Interface edits to a minibinder against a deaminase domain

The target is a CMP/dCMP-type deaminase domain-containing protein from a marine sediment metagenome.

Target sequence: MNTDTFKYEAMLQSTRSIYKQPMGAVVVCKGQIVGRGFNKVHSTGVPRLDGRHAEREALNNTTAKYRKNSTIYVCRLAKDGSLALAKPCHACYTVMKKMGVKYVWFSTSSDWIRMIL

Starting binder: QEEEEEEEEEEEGLSEEGQELAREAEEIVEEARETGNVEEAFYKLVRISRRAGRKNWRLRERAFYRVLRILEAQ

Folding the sequences together gives this model.
């Protein structure tokens, strides 16, 4: 399938979030989605600033053997429903690199950008 | 680690609010089928999601995939 499909899948995951800054991610290996996630509110209602990123959730839901040489797609939505910047933070970048993720696609306000890890 | 609760409803047996969301989603999918403009359809479905929050997520997911199938057929 083309990369537009996976971008829309990440966007769908973003719609599951009730955060002010909703984010979603999908992990793709060999043309198939092998993990999905969105940023979540802590069960006590307090947002976790450092531990519940969409990319981390998607990777946690991916079996370890499928993380190597995978591509992750990360989306963020603006208030009006348009795309917004979802570039991974340094900590997420480091974790993904250690896990063997090869490519990261992330949304911006106008486009999608690919990073090579 | 704590889990987030999520409320889901099937299309049948929906509340009045859920029935309105179902009709709105169906109109969006039908318009996309007729016009081929899937980007606008995805945007409209995202806007519904921002308005509805957690409610009726499976209904919106189904509509989203119907539009995705239109895109894949192009």
């Amino acid at each position: 399938m083309n990369t537009d499909t996976f971008k829309y899948e990440a966007m769908l995951q973003s719609t599951r979030s009730i955060y002010k800054q909703p984010m979603g991610a999908v992990v793709v290996c060999k043309g198939q989605i092998v993990g999905r996630g969105f940023n979540k509110v802590h069960s006590t209602g307090v947002p976790r600033l450092d531990g519940r990123h969409a990319e981390r959730e998607a990777l946690n839901n991916t079996t370890a053997k499928y993380r190597k040489n995978s591509t992750i797609y990360v989306c963020r939505l603006a208030k009006d429903g348009s795309l917004a910047l979802a570039k991974p933070c340094h900590a997420c970048y480091t974790v993904m690199k250690k896990m063997g993720v090869k490519y990261v696609w992330f949304s911006t306000s106008s486009d999608w950008i690919r990073m090579i890890l | 680690q704590e889990e987030e609760e999520e409320e889901e409803e099937e299309e049948e047996g929906l509340s009045e609010e859920g029935q309105e969301l179902a009709r709105e989603a169906e109109e969006i999918v039908e318009e996309a089928r007729e016009t081929g403009n899937v980007e606008e359809a995805f945007y409209k479905l995202v806007r519904i999601s921002r308005r509805a929050g957690r409610k009726n997520w499976r209904l919106r997911e189904r509509a989203f995939y119907r539009v995705l199938r239109i895109l894949e057929a192009q």

Every structure and outcome here comes from a prediction of the interface, not from a measurement.

The first candidate is E39K/F42M/L71H. Binder F42 on helix 3 and L71 on helix 4 rest against target Y8, which binder E39 only grazes. Carrying these edits, the binder is predicted to bind better than the start, and it becomes the parent sequence. All three positions stay near Y8, H71 adds a hydrogen bond to target N2, and binder Y43 now reaches target M11 and L83. The new bond may help, but no edit is isolated.

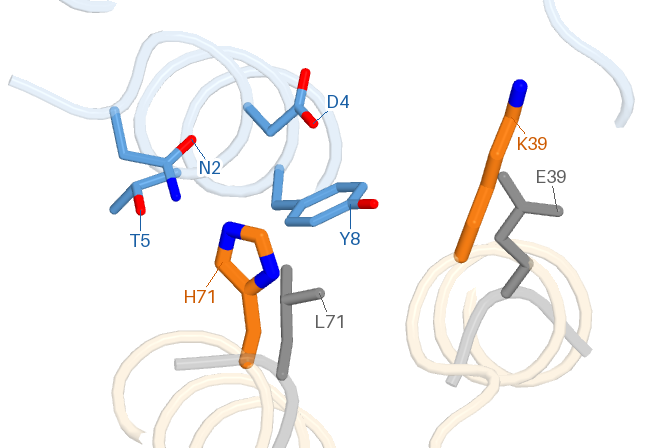
L71H and E39K beside target N2, D4, T5 and Y8, with old side chains gray, new ones orange and target residues blue. Dashes in these pictures mark polar contacts in a single prediction; only those that persist from model to model count as bonds in the text.

R47K/E72P replaces a helix 3 arginine lying against target G81 and a helix 4 glutamate that brushes target T5. This variant is modelled as a weaker binder and is dropped. K47 keeps its contact, but binder L68 leaves T5 and the bond to target N2 disappears, perhaps because proline disturbs the end of helix 4.

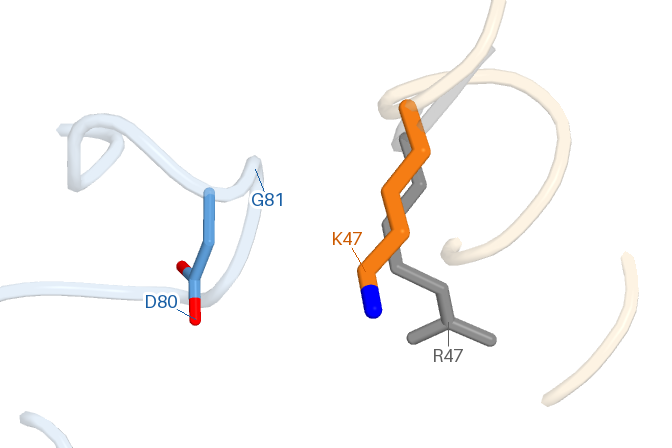
R47K beside target D80 and G81.

M42F/F64M restores the original ring at 42, where methionine touches target Y8, and removes a helix 4 ring touching target Y8 and L12. Compared with the parent sequence, the binder shows a predicted gain in affinity, and both edits carry forward. F42 spans target Y8 and M11, M64 meets target L12 and T15, and binder E61 reaches target R16. A flexible chain at 64 may fit this target helix better alongside a ring at 42.

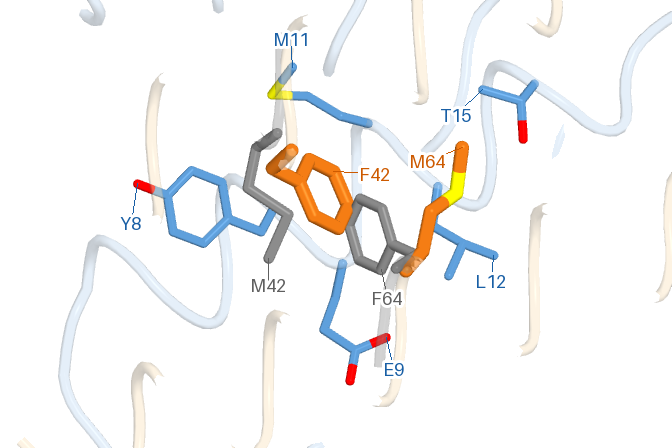
F64M and M42F with target Y8, E9, M11, L12 and T15.

E61K/Y65W/L68A runs along helix 4. Binder E61 forms a salt bridge with target R16 and, like Y65, touches target L12, while L68 meets target Y8 and E9. With these edits, the binder is expected to bind far worse, and it cannot be placed reliably. Lysine could repel R16, while tryptophan adds bulk and alanine strips away hydrophobic surface.

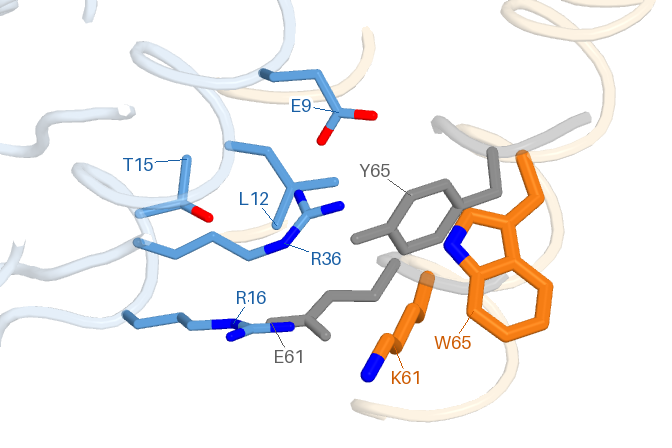
E61K and Y65W overlaid on the parent's pose, near target E9, L12 and R16.

In K39W/F42Y/E72Y, the outgoing K39 touches target Y8, F42 touches target Y8 and M11, and E72 skims target M1 and T5. The variant is predicted to be severely compromised, with no dependable binding geometry. The larger side chains may crowd the site, or the hydroxyl at 42 may be buried without a partner.

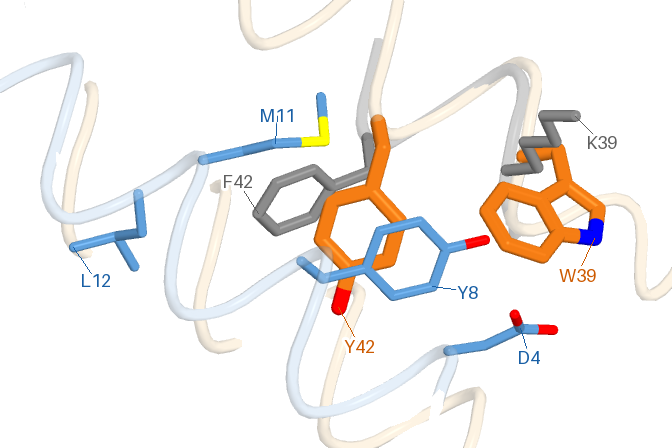
F42Y and K39W overlaid on the parent's pose, near target D4, Y8, M11 and L12.

S49T/R54P changes a helix 3 serine against target T15 and a loop arginine against target I18. Relative to the parent sequence, the computed loss of affinity is large. P54 still meets I18, but T49 hardly reaches T15, and binder R50 loses its hydrogen bonds to the backbone of target A78 and K79. A stiffer loop or a branched side chain at 49 could shift this end of the helix.

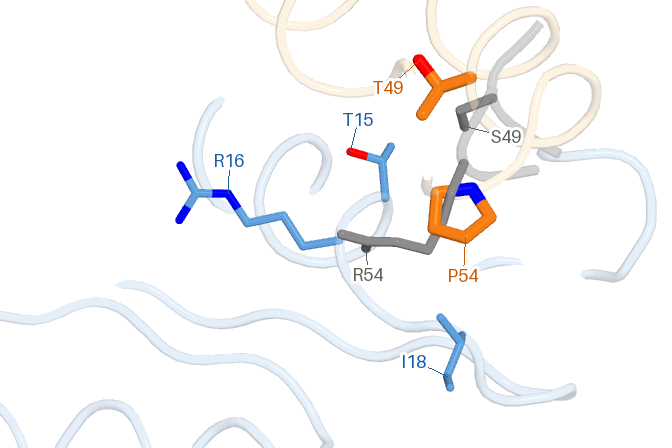
R54P and S49T beside target T15, R16 and I18.

F42S/R50K alters the ring against target Y8 and M11, and the helix 3 arginine that bonds to the target's A78 and K79 backbone while touching its P22, L77 and G81. Carrying this pair, the binder is predicted to bind far worse, and its position becomes uncertain. Serine offers little hydrophobic surface, and lysine probably cannot reproduce arginine's spread of hydrogen bond donors.

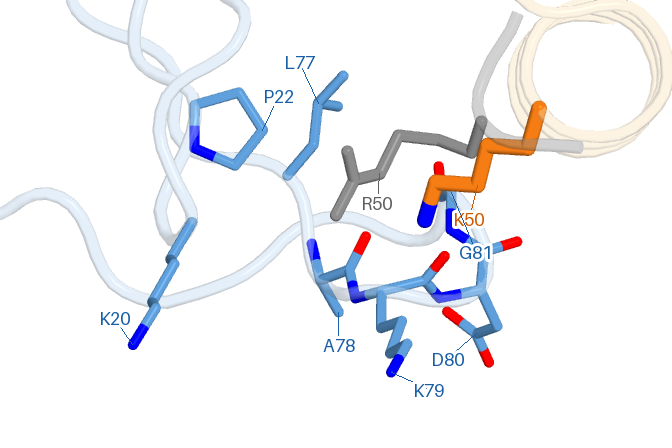
R50K overlaid on the parent's pose, near target P22 and L77 through G81.

S49T/H71F edits the serine beside target T15 and the histidine that hydrogen-bonds to target N2 and T5 while leaning on Y8. The variant is modelled as a much poorer binder. T49 keeps its contact, while F71 meets target D4 and Y8 without those bonds. Their loss is a plausible cause, though S49T may contribute.

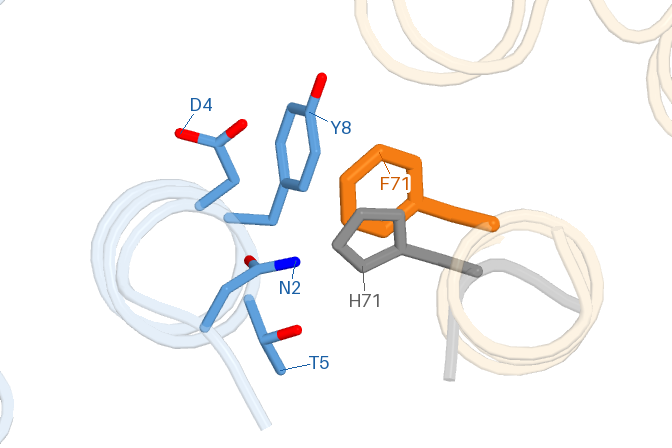
H71F beside target N2, D4, T5 and Y8.

Y43H/V46T sits in helix 3, where Y43 touches target S82 and V46 fits among target T15, L77 and G81. Against the parent sequence, predicted affinity falls sharply, and no trustworthy complex emerges. Threonine is nearly valine's shape, so its polarity may be the problem, although histidine at 43 could also matter.

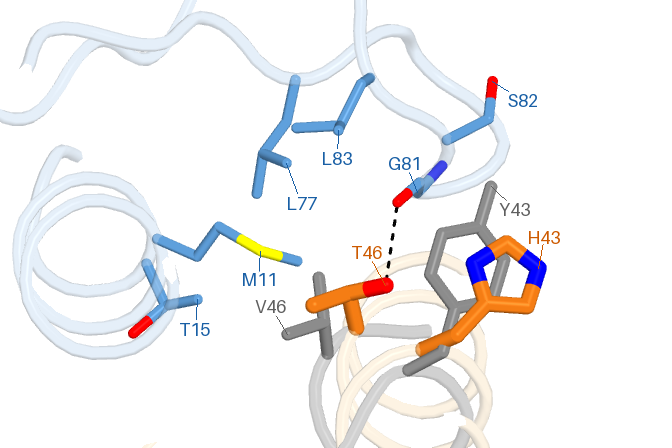
V46T and Y43H with target M11, T15, L77 and G81 through L83.

E61M/H71Y replaces the salt bridge partner of target R16 and the histidine bonded to target N2 and T5. With this pair, the binder is expected to bind far more weakly. M61 still touches target L12 and R16, Y71 hydrogen-bonds to target D4, and binder Y65 to target E9. The new bonds apparently cannot make up for the lost charge pair and histidine contacts.

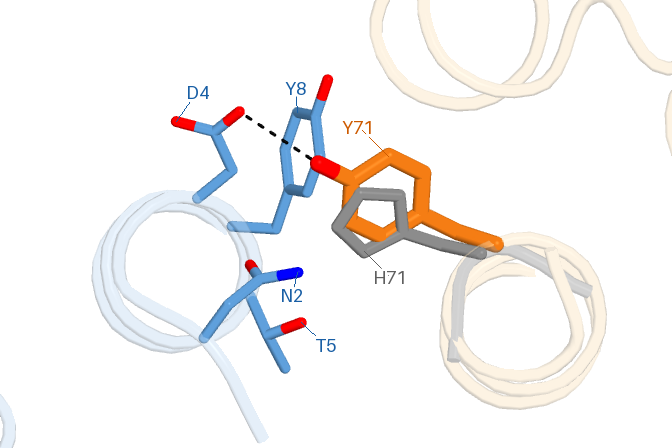
H71Y beside target N2, D4, T5 and Y8.

K39Q/Y43E changes the helix 3 residues against target Y8 and S82, respectively. The variant is predicted to be badly impaired and has no reliable placement. Glutamate at 43 would put a charge near the hydrophobic target residues M11 and L83, which seems the likelier difficulty.

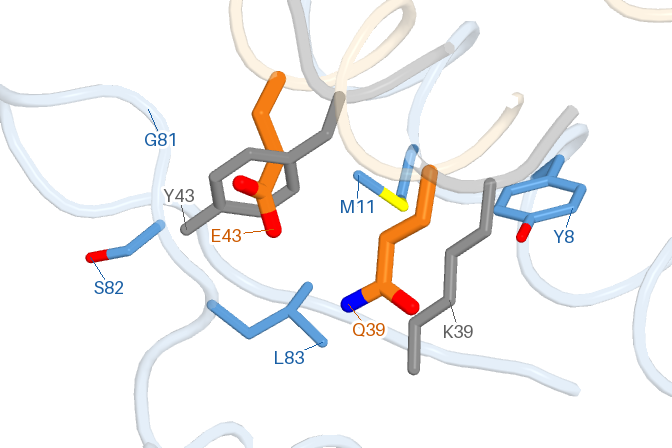
Y43E and K39Q with target Y8, M11, G81, S82 and L83.

F42M/R50L exchanges the ring spanning target Y8 and M11 and the arginine bonded to target A78 and K79. Compared with the parent sequence, the binder shows a predicted loss of affinity. M42 reaches only Y8, and L50 merely skims the target loops. Leucine's side chain cannot donate hydrogen bonds, which probably explains part of the loss.

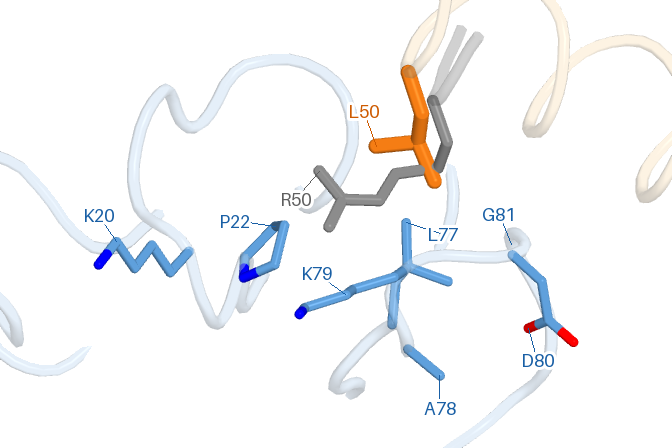
R50L beside target K20, P22 and L77 through G81.

M64S/Y65F edits two helix 4 neighbours that touch target L12, with M64 also meeting target T15. Carrying both, the binder is modelled as binding far worse, with no clear pose. Serine likely leaves L12 poorly covered, and the effect of losing the tyrosine hydroxyl cannot be separated from that.

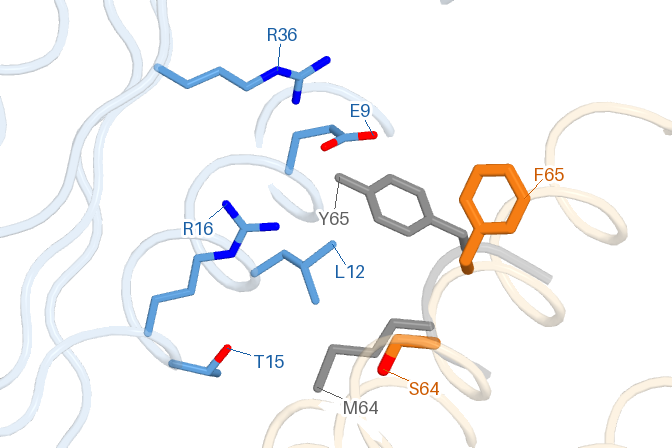
Y65F and M64S near target E9, L12, T15 and R16.

L68F/E72D enlarges the leucine against target Y8 and E9 and shortens the glutamate that grazes target M1 and T5. The variant is computed to be a far weaker binder, with uncertain geometry. The ring may be too bulky here, and aspartate is a poorer helix former than glutamate.

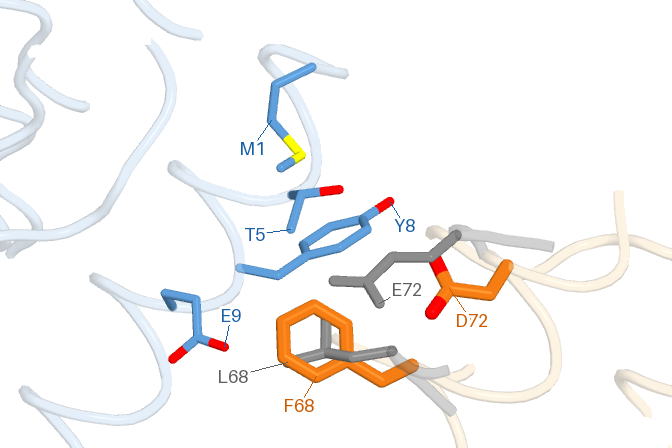
L68F and E72D beside target M1, T5, Y8 and E9.

K39A/V46L/R47K lies on helix 3, where K39 touches target Y8, V46 meets target T15, L77 and G81, and R47 brushes target D80 and G81. Relative to the parent sequence, predicted affinity drops steeply. A39 scarcely reaches Y8 and K47 stays peripheral. L46 keeps L77 but trades T15 and G81 for target M11, suggesting that leucine is too long for valine's niche.

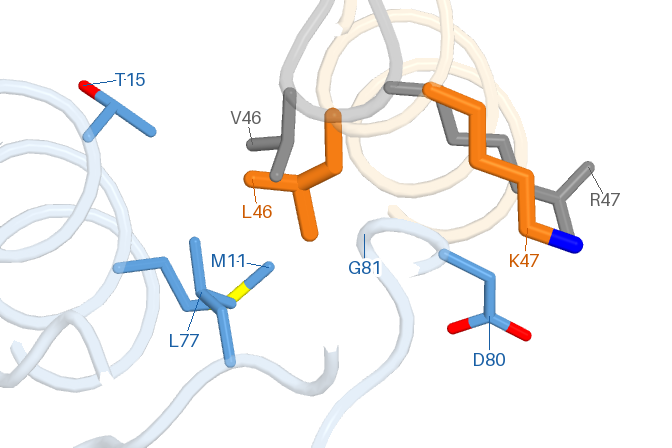
V46L and R47K with target M11, T15, L77, D80 and G81.

Y43F/V46L/Y65G changes that same valine, plus the tyrosines against target S82 and L12. With these edits, the binder is predicted to bind far worse and cannot be positioned with confidence. Glycine removes the side chain covering L12 and may loosen helix 4, adding to any misfit at 46.

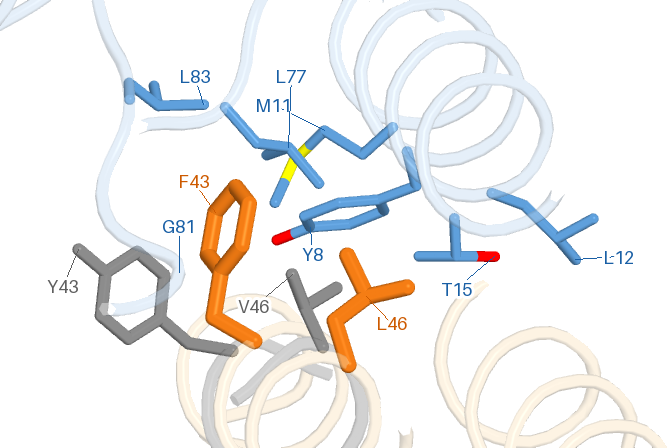
V46L and Y43F overlaid on the parent's pose, near target M11, T15, L77 and L83.

S49E/M64A replaces two residues touching target T15, the methionine also covering target L12. The variant is modelled as heavily compromised, and its contacts cannot be read reliably. Glutamate may be too large or too charged for serine's place, while alanine at 64, like serine earlier, probably leaves a gap.

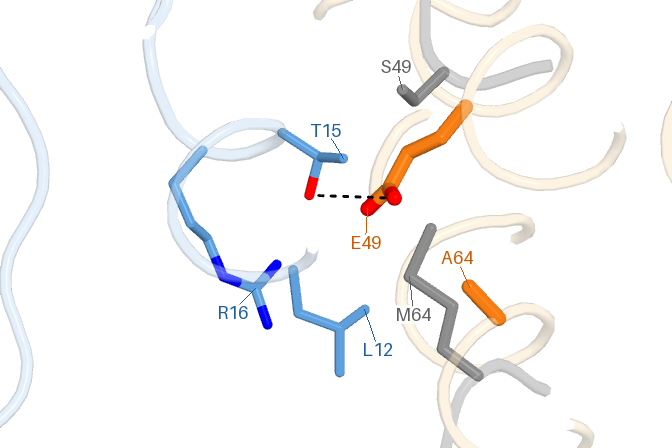
S49E and M64A beside target L12, T15 and R16.

V46D/M64I/E72Q alters the valine among target T15, L77 and G81, the methionine against target L12 and T15, and the glutamate near target M1 and T5. Compared with the parent sequence, the predicted loss of affinity is large, with no credible pose. Burying aspartate beside L77 is the likeliest cost, though branched isoleucine may also fit poorly.

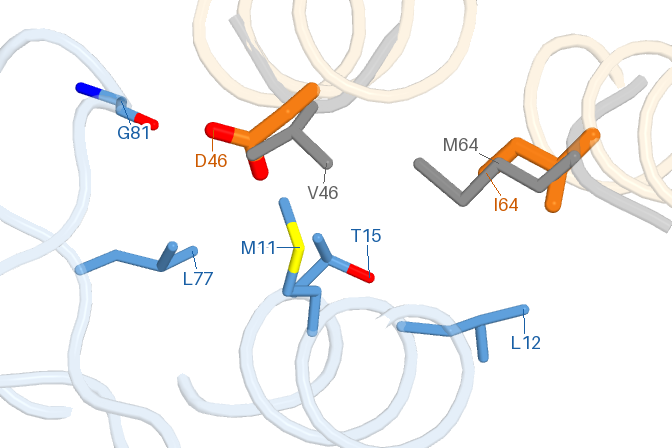
V46D and M64I overlaid on the parent's pose, near target L12, T15, L77 and G81.

Y43F/R54Q edits the tyrosine against target S82 and the loop arginine against target I18. Carrying this pair, the binder is predicted to bind better than the parent sequence, and both edits are kept. F43 lies against target M11 and L83, while Q54 retains I18 and hydrogen-bonds to the backbone of target T15. Losing the hydroxyl may let the ring settle among hydrophobic neighbours, but either edit could supply the gain.

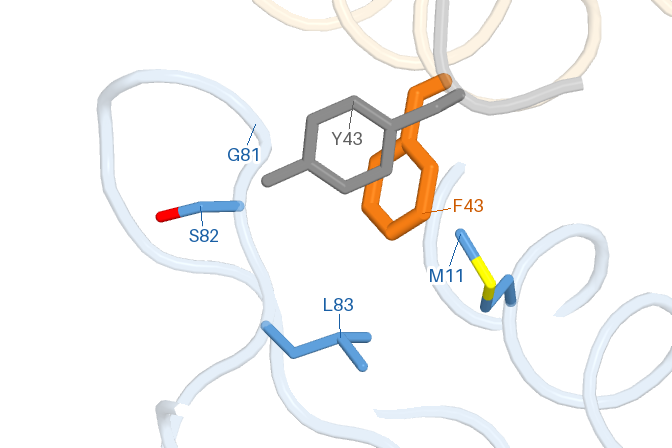
Y43F beside target M11, G81, S82 and L83.

That candidate is the best overall. It differs from the start by E39K/Y43F/R54Q/F64M/L71H and is predicted to bind far better, with a confidently modelled interface.

Final binder: QEEEEEEEEEEEGLSEEGQELAREAEEIVEEARETGNVKEAFFKLVRISRRAGQKNWRLRERAMYRVLRIHEAQ

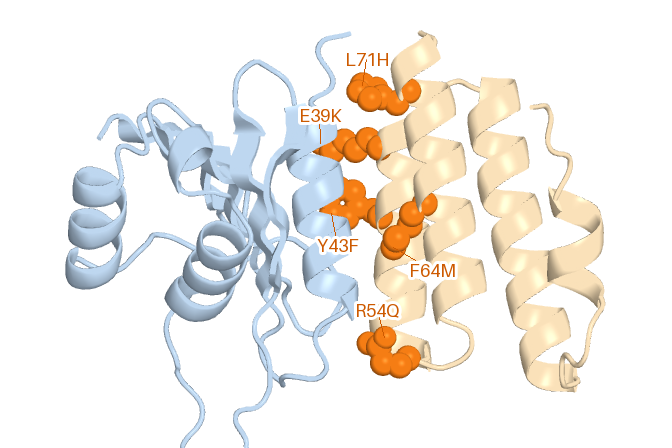
The final complex, with the target pale blue, the binder pale orange and side chains that differ from the start as orange spheres.

The predictions favor a closely fitted hydrophobic face against target Y8, M11, L12 and T15 and the nearby loop residues L77 and L83. On the binder, that means phenylalanine at 42 and 43, compact valine at 46, small serine at 49, flexible methionine at 64, tyrosine at 65 and leucine at 68. Around this face they favor specific polar partners: arginine at 50 for the backbone of target A78 and K79, glutamine at 54 for the backbone of target T15, and glutamate at 61 for target R16. Histidine at 71 suits target T5 and Y8, although its hydrogen bonds are absent from the final model.

Because the edits came in groups, each preference is an inference. On that footing, the predictions argue against polar or charged replacements at binder 42, 43 and 46, extra bulk at 46, 49, 68 and 71, very small residues at 64, 65 and 68, proline at 54 or 72, and giving up either the arginine at 50 or the negative charge at 61.